The target is thioredoxin from Bacillota.

Target sequence: MAITAITSVEQFDELVLGSKELVIVDFWAGWCEPCTVMRPEVEAVAEKLDGRVKFFTVDAEDKALRPILLKEDVEGIPSMVFFKDGELLDRIAGYKKADVLETLINEVIK

Starting minibinder sequence: NLEDEVMPMFLMMPTPENRERIIEMAEEIAKEFSPEVQRRARELIEKMKSGDISEEEFRRIKREIFNLFMEDLQ

Predicted starting complex, target first:
């Protein structure tokens, strides 16, 4: 399984900001219907790109993770934020189907 | 808690479909703050209600309301 849930700011700093590889963080919440509908699309892409990209999730309802949302300026969900070498590369906002997600991710991978 | 109410409002994607809900949430949340914060929030909320407000301007004002509420919670 290709997606790891972030459970603390410390883990985010280590696994996302500390990664030399391309990392994608999916920001979501249980009250967010588009996030829930999008989850199987994200899971499908994560499985397909496993070994090339690291995928993480951040639950926006988890108070412990709130500093991440504020620091990374997440202003709406669903939102996917791309990092590499500790730097924010790009953002994808809103619901996307798996084929669109894969296309966008492949453009960033280049 | 008030921060727990503010975060869902801030994180709701500011699509045309969601604008009315975001405004309603901001109005309800503002009632829990001081009269000064309520006055400042009301000015911003009135701008959000403009019939020809752009998506970019709506998003900008939503962020201003968020910052207003979070500043007061300090």
């Amino acid at each position: 399984m290709a997606i790891t849930a972030i459970t603390s700011v410390e883990q985010f700093d280590e696994l996302v900001l500390g990664s030399k590889e391309l990392v994608i963080v999916d920001f979501w919440a249980g009250w967010c219907e588009p996030c829930t509908v999008m989850r199987p699309e994200v899971e499908a892409v994560a499985e397909k790109l496993d070994g090339r990209v690291k995928f993480f999730t951040v639950d926006a309802e988890d108070k412990a993770l709130r500093p991440i949302l504020l620091k990374e300026d997440v202003e709406g969900i669903p939102s996917m934020v791309f990092f590499k070498d500790g730097e924010l590369l790009d953002r994808i906002a809103g619901y996307k189907k798996a084929d669109v997600l894969e296309t966008l991710i492949n453009e960033v991978i280049k | 808690n008030l921060e727990d109410e503010v975060m869902p409002m801030f994180l709701m994607m500011p699509t045309p479909e969601n604008r009315e809900r975001i405004i309603e949430m901001a109005e309800e949340i503002a009632k829990e703050f001081s009269p000064e914060v309520q006055r400042r929030a009301r000015e911003l909320i009135e701008k959000m209600k403009s019939g020809d407000i752009s998506e970019e301007e709506f998003r900008r004002i939503k962020r201003e309301i968020f910052n207003l509420f979070m500043e007061d919670l300090q």

All structures and binding outcomes described here were predicted by computer, and none was measured in an experiment.

The first round changed the binder's F to H at position 10 and T to L at position 15. F10, in helix 1, rested against target E75, while T15, in the following loop, had no stable contact. Predicted binding was far weaker, and the starting sequence remained the working design. The variant could not be placed reliably on the target. The larger leucine may have crowded the loop, but the two effects could not be separated.

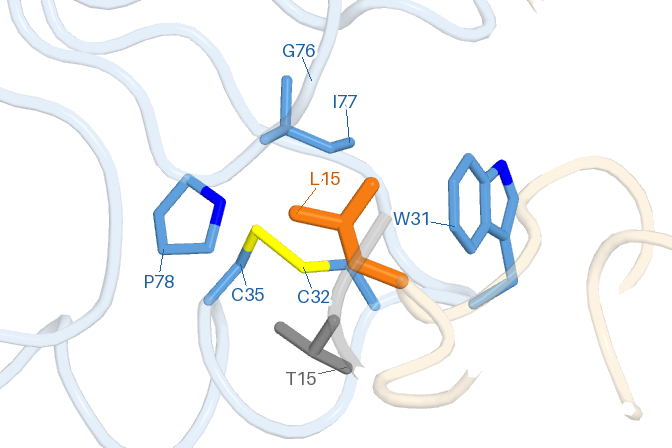
T to L at position 15, overlaid on the earlier pose near target W31, I77 and P78, with the old side chain gray, the new one orange and target residues blue. Dashes in these pictures mark polar contacts in a single prediction; the text goes by what most predictions agree on, which may be fewer bonds.

Round 2 paired E to L at position 3 with F to L at position 66. Binder E3, in helix 1, lay against target R66 and formed a salt bridge with it; binder F66, in helix 4, touched target L70. Computed binding stayed about level, and neither substitution was kept. L3 still touched the arginine without the charge pairing, and L66 had no lasting contact. Among other shifts, binder F10 reached target L70, perhaps offsetting the losses.

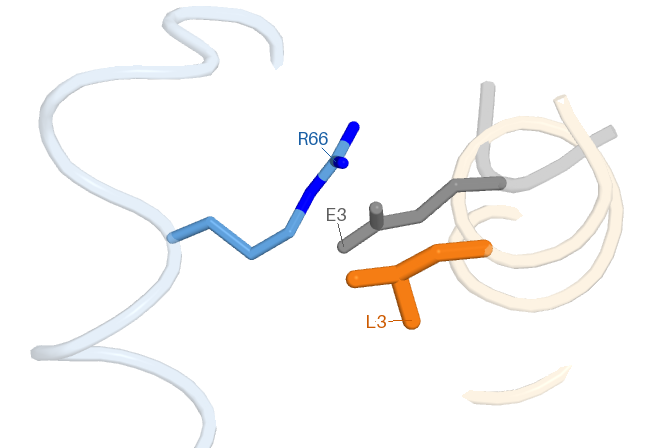
E to L at binder position 3, beside target R66.

In round 3, the substitutions were D to W at position 4 and M to L at position 13. D4, in helix 1, formed salt bridges with target K63 and R66, and the loop residue M13 lay across target G76, I77 and A93. The variant ranked worse and was dropped. No dependable binding pose emerged, though removing an acid from between two basic residues was a plausible cost.

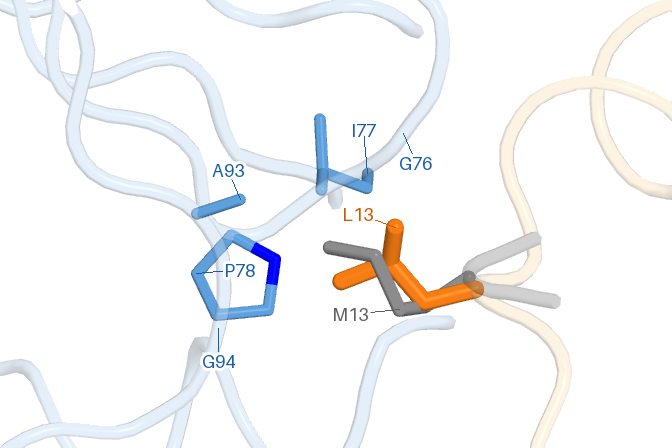
M to L at binder position 13, with target G76, I77 and A93.

Round 4 tried M to R at position 7 and K to R at position 62. M7, in helix 1, leaned on target R66, and K62, in helix 4, hydrogen-bonded to the backbone of target E75. The modelled interaction was essentially unchanged, so the working design stood. Binder R62 preserved the hydrogen bond, and R7 still lay against target R66. Contact between the long side chains may have compensated for bringing two positive charges together.

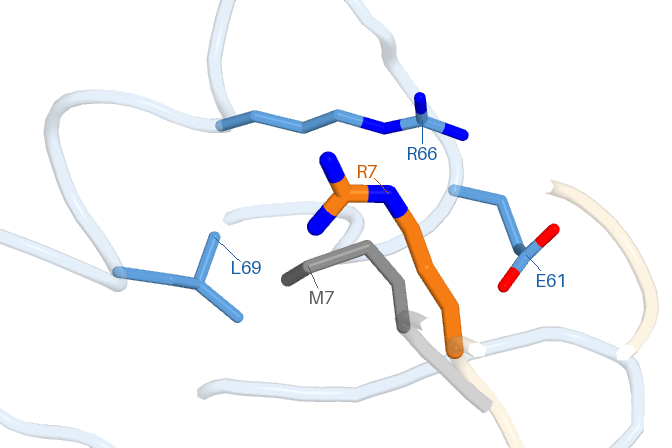
M to R at binder position 7, near target E61, R66 and L69.

Next, round 5 made E to D at position 3 and F to W at position 66, altering partners of target R66 and L70, respectively. Computed binding went down, and both were discarded. The variant's placement was uncertain. Aspartate keeps the charge with less reach, and tryptophan needs more room than phenylalanine, so either could have spoiled the fit.

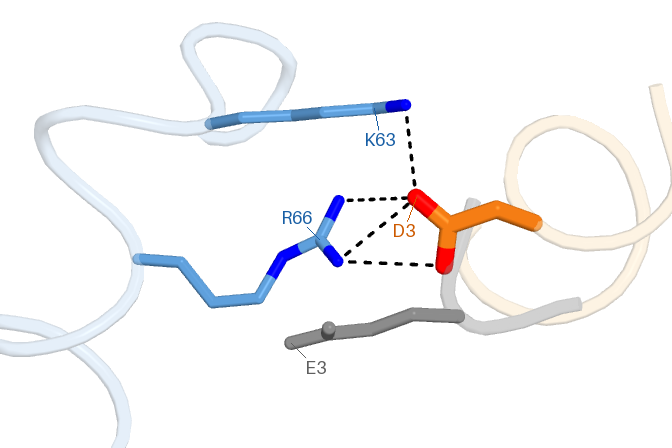
E to D at binder position 3, near target K63 and R66.

Round 6 combined P to K at position 8 with M to A at position 13. P8, in helix 1, touched target W31, and M13 covered target G76, I77 and A93. Predicted binding was far stronger, and both substitutions entered the working design.

K8 kept the contact with W31, whereas A13 only grazed G76 and I77. Binder M7 now reached target L69, binder M12 met target W31, and binder R59 replaced binder R63 in lying against target E75. Proline lacks a backbone NH and constrains a helix, so its removal may have let helix 1 settle better, although neither substitution was tested alone.

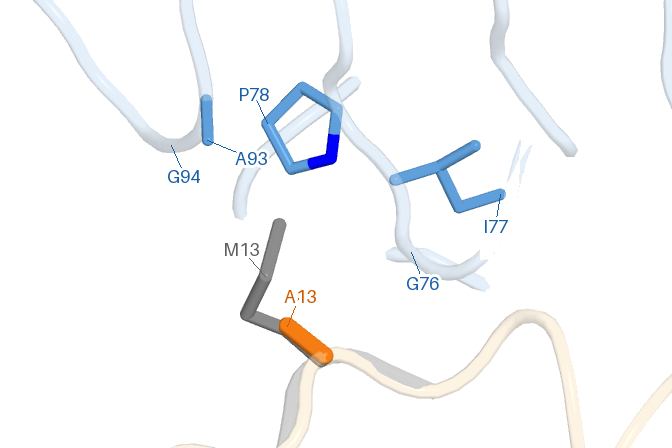
M to A at binder position 13, facing target G76, I77 and A93.

Round 7 introduced M to L at position 7 and L to V at position 11. M7 now spanned target R66, L69 and L70. L11, in helix 1, nestled among target W31, V74 and I77, with a main-chain hydrogen bond to I77. The modelled interaction got much weaker, and the pair was rejected. L7 touched only R66; V11 kept the hydrogen bond but packed only against W31. Both replacements were probably too short to fill this largely hydrophobic surface.

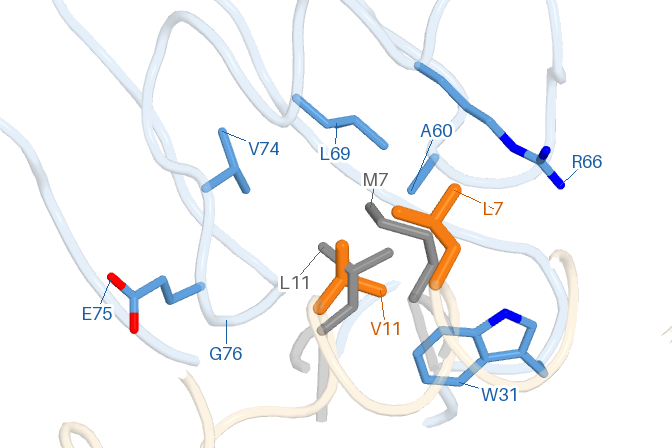
L to V at binder position 11 and M to L at position 7, with target W31, R66, L69 and V74.

For round 8, K to M at position 8 accompanied F to L at position 66. The old residues touched target W31 and L70, respectively. Computed binding fell sharply, leaving the working design as it was. M8 still met W31, but binder M12 lost its contact with that ring, and L66 had no stable partner. Since the same substitution at position 66 was tolerated in round 2, the loss of lysine may have mattered, though the surrounding sequence also differed.

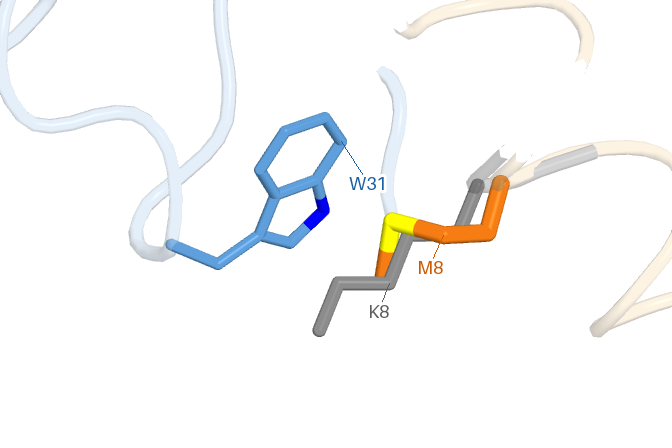
K to M at binder position 8, beside target W31.

Round 9 made E to W at position 3 and D to Q at position 4. Both acids paired with target R66, and D4 also with target K63. This variant ranked far worse and was set aside. It had no trustworthy pose, plausibly because neither new residue could balance the target's positive charges.

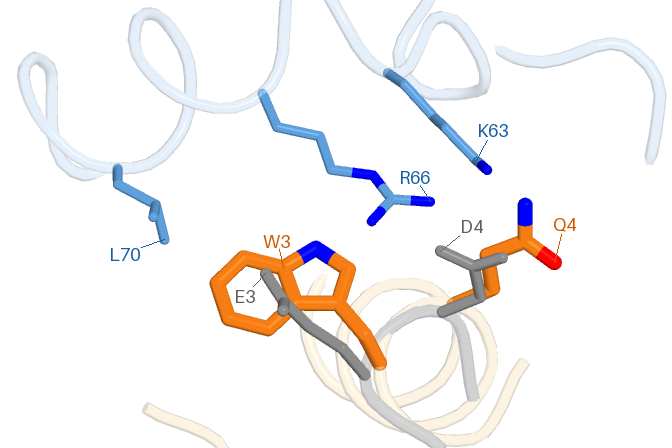
E to W at binder position 3 and D to Q at position 4, near target K63, R66 and L70.

In round 10 came D to Y at position 4 and M to D at position 7. D4 bridged target K63 and R66, while M7 lay along target R66, L69 and L70. Predicted binding was much weaker, and neither was retained. The complex could not be modelled with confidence. Likely costs were removing the acid at position 4 and placing a charge beside two leucines.

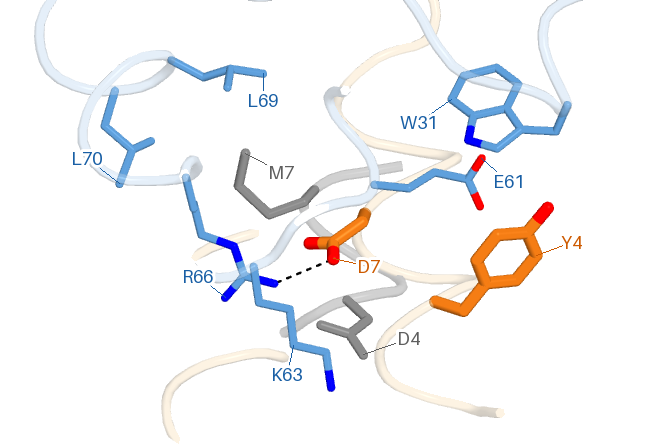
M to D at binder position 7 and D to Y at position 4, with target K63, R66, L69 and L70.

Round 11 brought together D to W at position 4 and K to M at position 8, replacing the partner of target K63 and R66 and a neighbor of target W31. The modelled interaction weakened greatly, and the working design was unchanged. There was no reliable pose to inspect. Each substitution had already appeared in a losing pair, so either or both could have contributed.

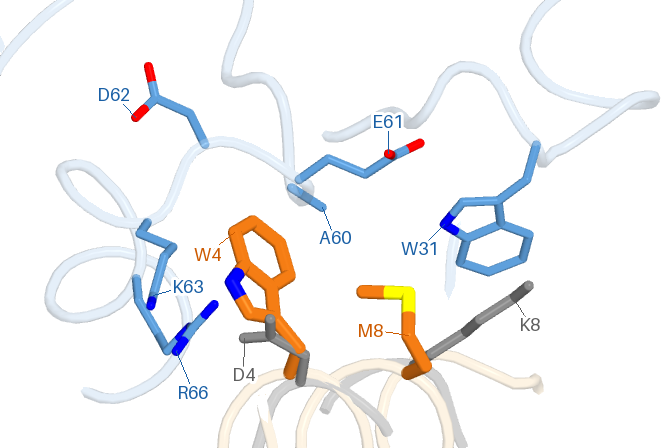
D to W at binder position 4 and K to M at position 8, near target W31, K63 and R66.

Round 12 tested E to W at position 3 with A to K at position 13. E3 formed a salt bridge with target R66, and A13 brushed target G76 and I77. Computed binding went far down, and the variant was dropped. Its contacts could not be established. Tryptophan removed a negative charge, and lysine may have been poorly suited to the mostly nonpolar patch by I77.

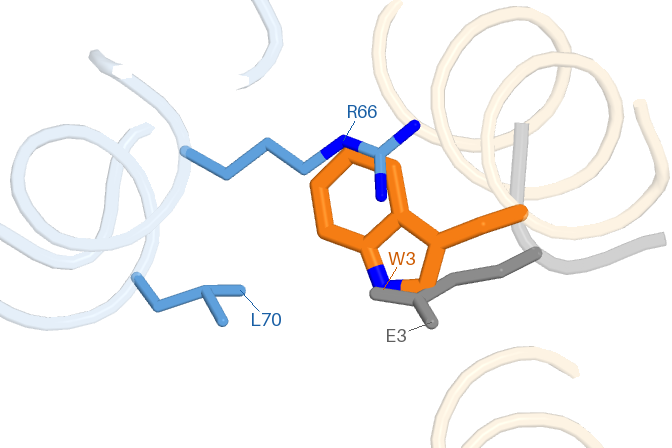
E to W at binder position 3, beside target R66 and L70.

The substitutions in round 13 were M to F at position 7 and K to L at position 8. M7 contacted target R66, L69 and L70, and K8 contacted target W31. Predicted binding was weaker, so neither was adopted. F7 kept R66 and L70 but missed L69, while L8 stayed on W31. Nearby packing rearranged, and binder K62 lost its hydrogen bond to target E75. The rigid ring may have followed the surface less well than flexible methionine.

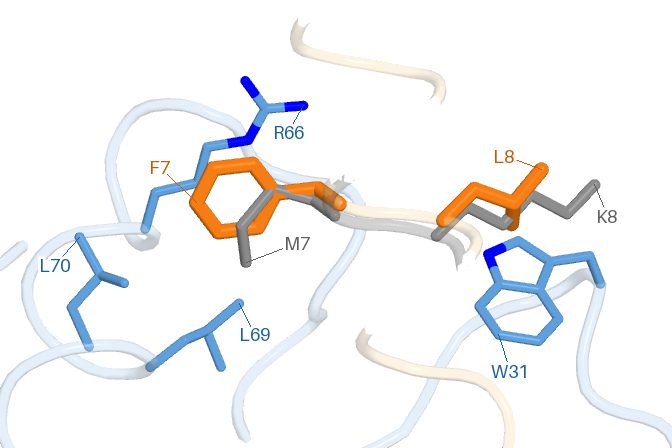
M to F at binder position 7 and K to L at position 8, with target W31, R66, L69 and L70.

Round 14 joined D to W at position 4 with F to G at position 10. D4 paired with target K63 and R66, and F10 rested on target E75. The design ranked much worse and was discarded. W4 scarcely reached R66, and G10 only skimmed target V74, E75 and G76. Salt bridges and packing were apparently lost with little in return, and glycine may also have loosened the helix.

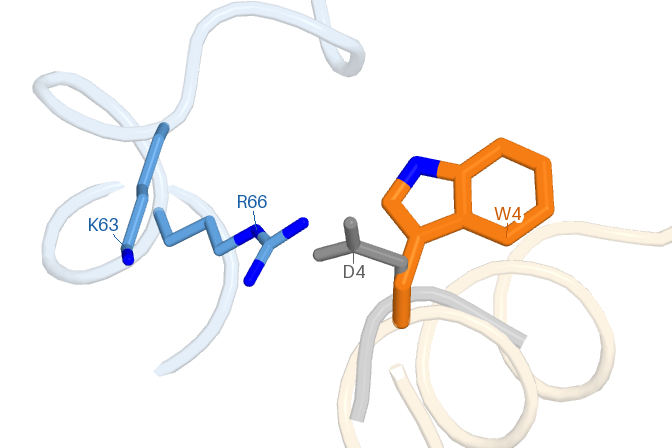
D to W at binder position 4, near target K63 and R66.

Round 15 changed A to G at position 13 and A to L at position 30. A13 lightly touched target G76 and I77; A30, in helix 2, had no regular contact with the target. The modelled interaction got weaker, and both alanines stayed. G13 made only faint contacts, L30 gained none, and binder M12 lost target W31. A more flexible loop or altered packing within the binder might have been responsible, but the contacts did not settle this.

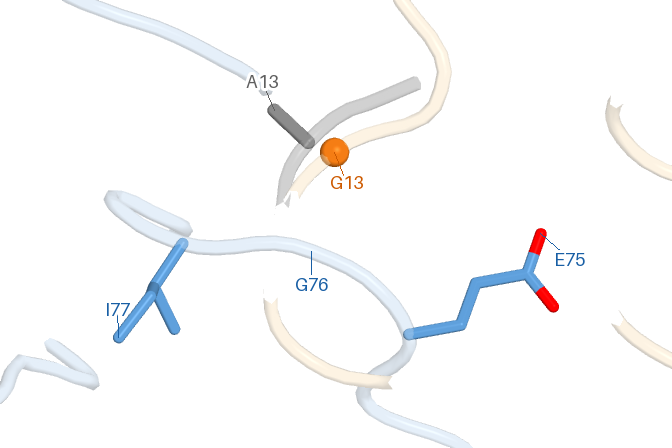
A to G at binder position 13, beside target E75, G76 and I77.

Round 16 made F to H at position 10 and A to W at position 13. F10 lay against target E75, and A13 made marginal contact with target G76 and I77. Computed binding went up, and both substitutions were carried into the working design.

H10 kept the E75 contact and added a hydrogen bond to the backbone of target V74. W13 spread over target E75, G76, I77 and A93 and hydrogen-bonded to the backbone of target I77 and P78. These gains apparently outweighed losses that included binder K62's hydrogen bond and binder M7's contact with target L69. Both new rings combine a flat face with a polar nitrogen, which probably suited this exposed backbone. The same histidine had been in the losing pair of round 1, so its individual value remained unclear.

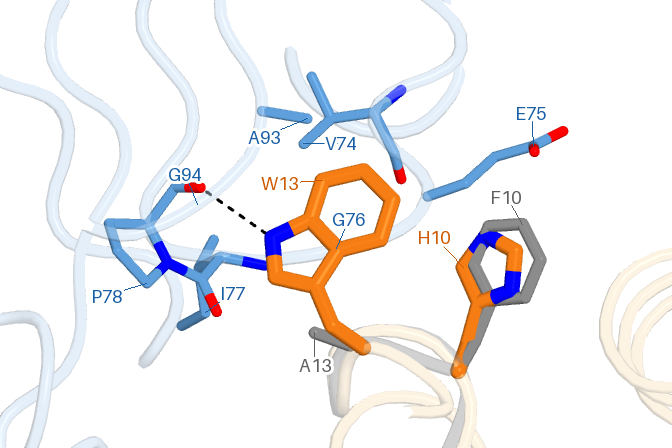
A to W at binder position 13 and F to H at position 10, along target V74 through P78 and A93.

In round 17, E to W at position 3 came with D to Y at position 4. E3 formed a salt bridge with target R66, and D4 with both target K63 and R66. Predicted binding was far weaker, and the acids were retained. W3 lay against R66 and Y4 against target E61, but the salt bridges were gone, as was binder M7's contact with R66. Aromatic packing seemed a poor replacement for charge pairing here.

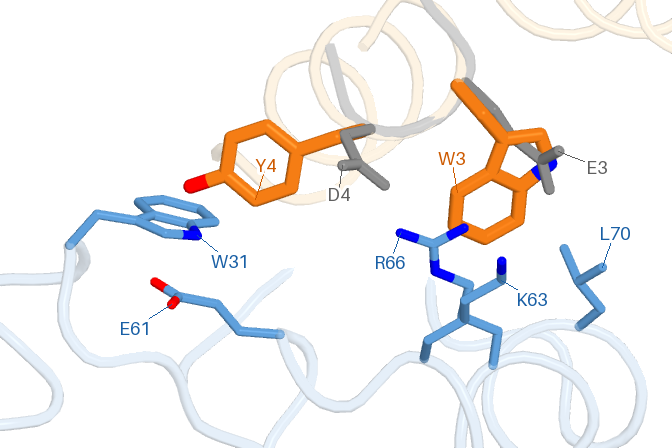
D to Y at binder position 4 and E to W at position 3, with target E61, K63 and R66.

Round 18 tried H to F at position 10 and L to E at position 11. H10 touched target E75 and hydrogen-bonded to target V74, while L11 sat among target W31, L69, V74 and I77. Computed binding dropped steeply, and the variant was rejected. The binder took a different pose, with F10 on target E33 and P34, and E11 against target P34, P78 and G94 and hydrogen-bonded to the backbone of target Y95. The cost of burying a charge in leucine's hydrophobic site probably drove the move.

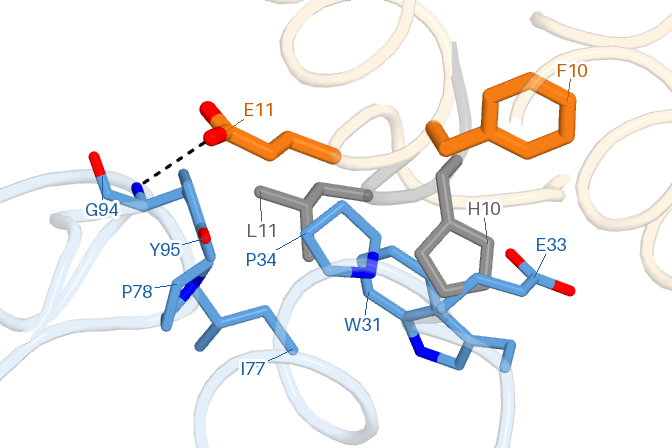
L to E at binder position 11 and H to F at position 10, with the old binder overlaid on the variant's pose near target E33, P34, P78 and Y95.

The best design overall came from round 16. It carried P to K at position 8, F to H at position 10 and M to W at position 13, the last by way of alanine. It ranked far better than the start, and its interface was predicted with confidence.

Final sequence: NLEDEVMKMHLMWPTPENRERIIEMAEEIAKEFSPEVQRRARELIEKMKSGDISEEEFRRIKREIFNLFMEDLQ

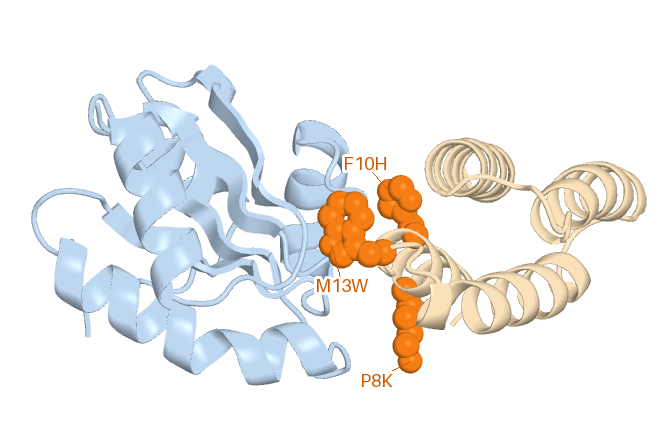
The whole final complex, with the target pale blue, the binder pale orange and side chains that differ from the start as orange spheres.

Against this thioredoxin, the predictions favored an interface carried by helix 1 and the following loop. At its hydrophobic center, binder L11 fitted among target W31, L69, V74 and I77 and made a main-chain hydrogen bond to I77. Flexible M7 lay along target R66 and L70, while K8 and M12 touched target W31. To one side, the target's V74 to P78 stretch was best served by rings that both pack and hydrogen-bond, namely H10 and W13 together. To the other, target K63 and R66 favored acids, especially D4; position 3 tolerated leucine in one pairing. From helix 4, binder R59 and R63 formed salt bridges with target E75, though neither was varied, and binder F66 covered target L70.

Because substitutions always came in pairs, preferences at single positions remained inferences. With that caution, the predictions argued against aromatic residues in place of the acids at positions 3 and 4, a shorter or charged residue at 11, aspartate at 7, methionine or leucine in place of lysine at 8, and glycine at 10 or 13.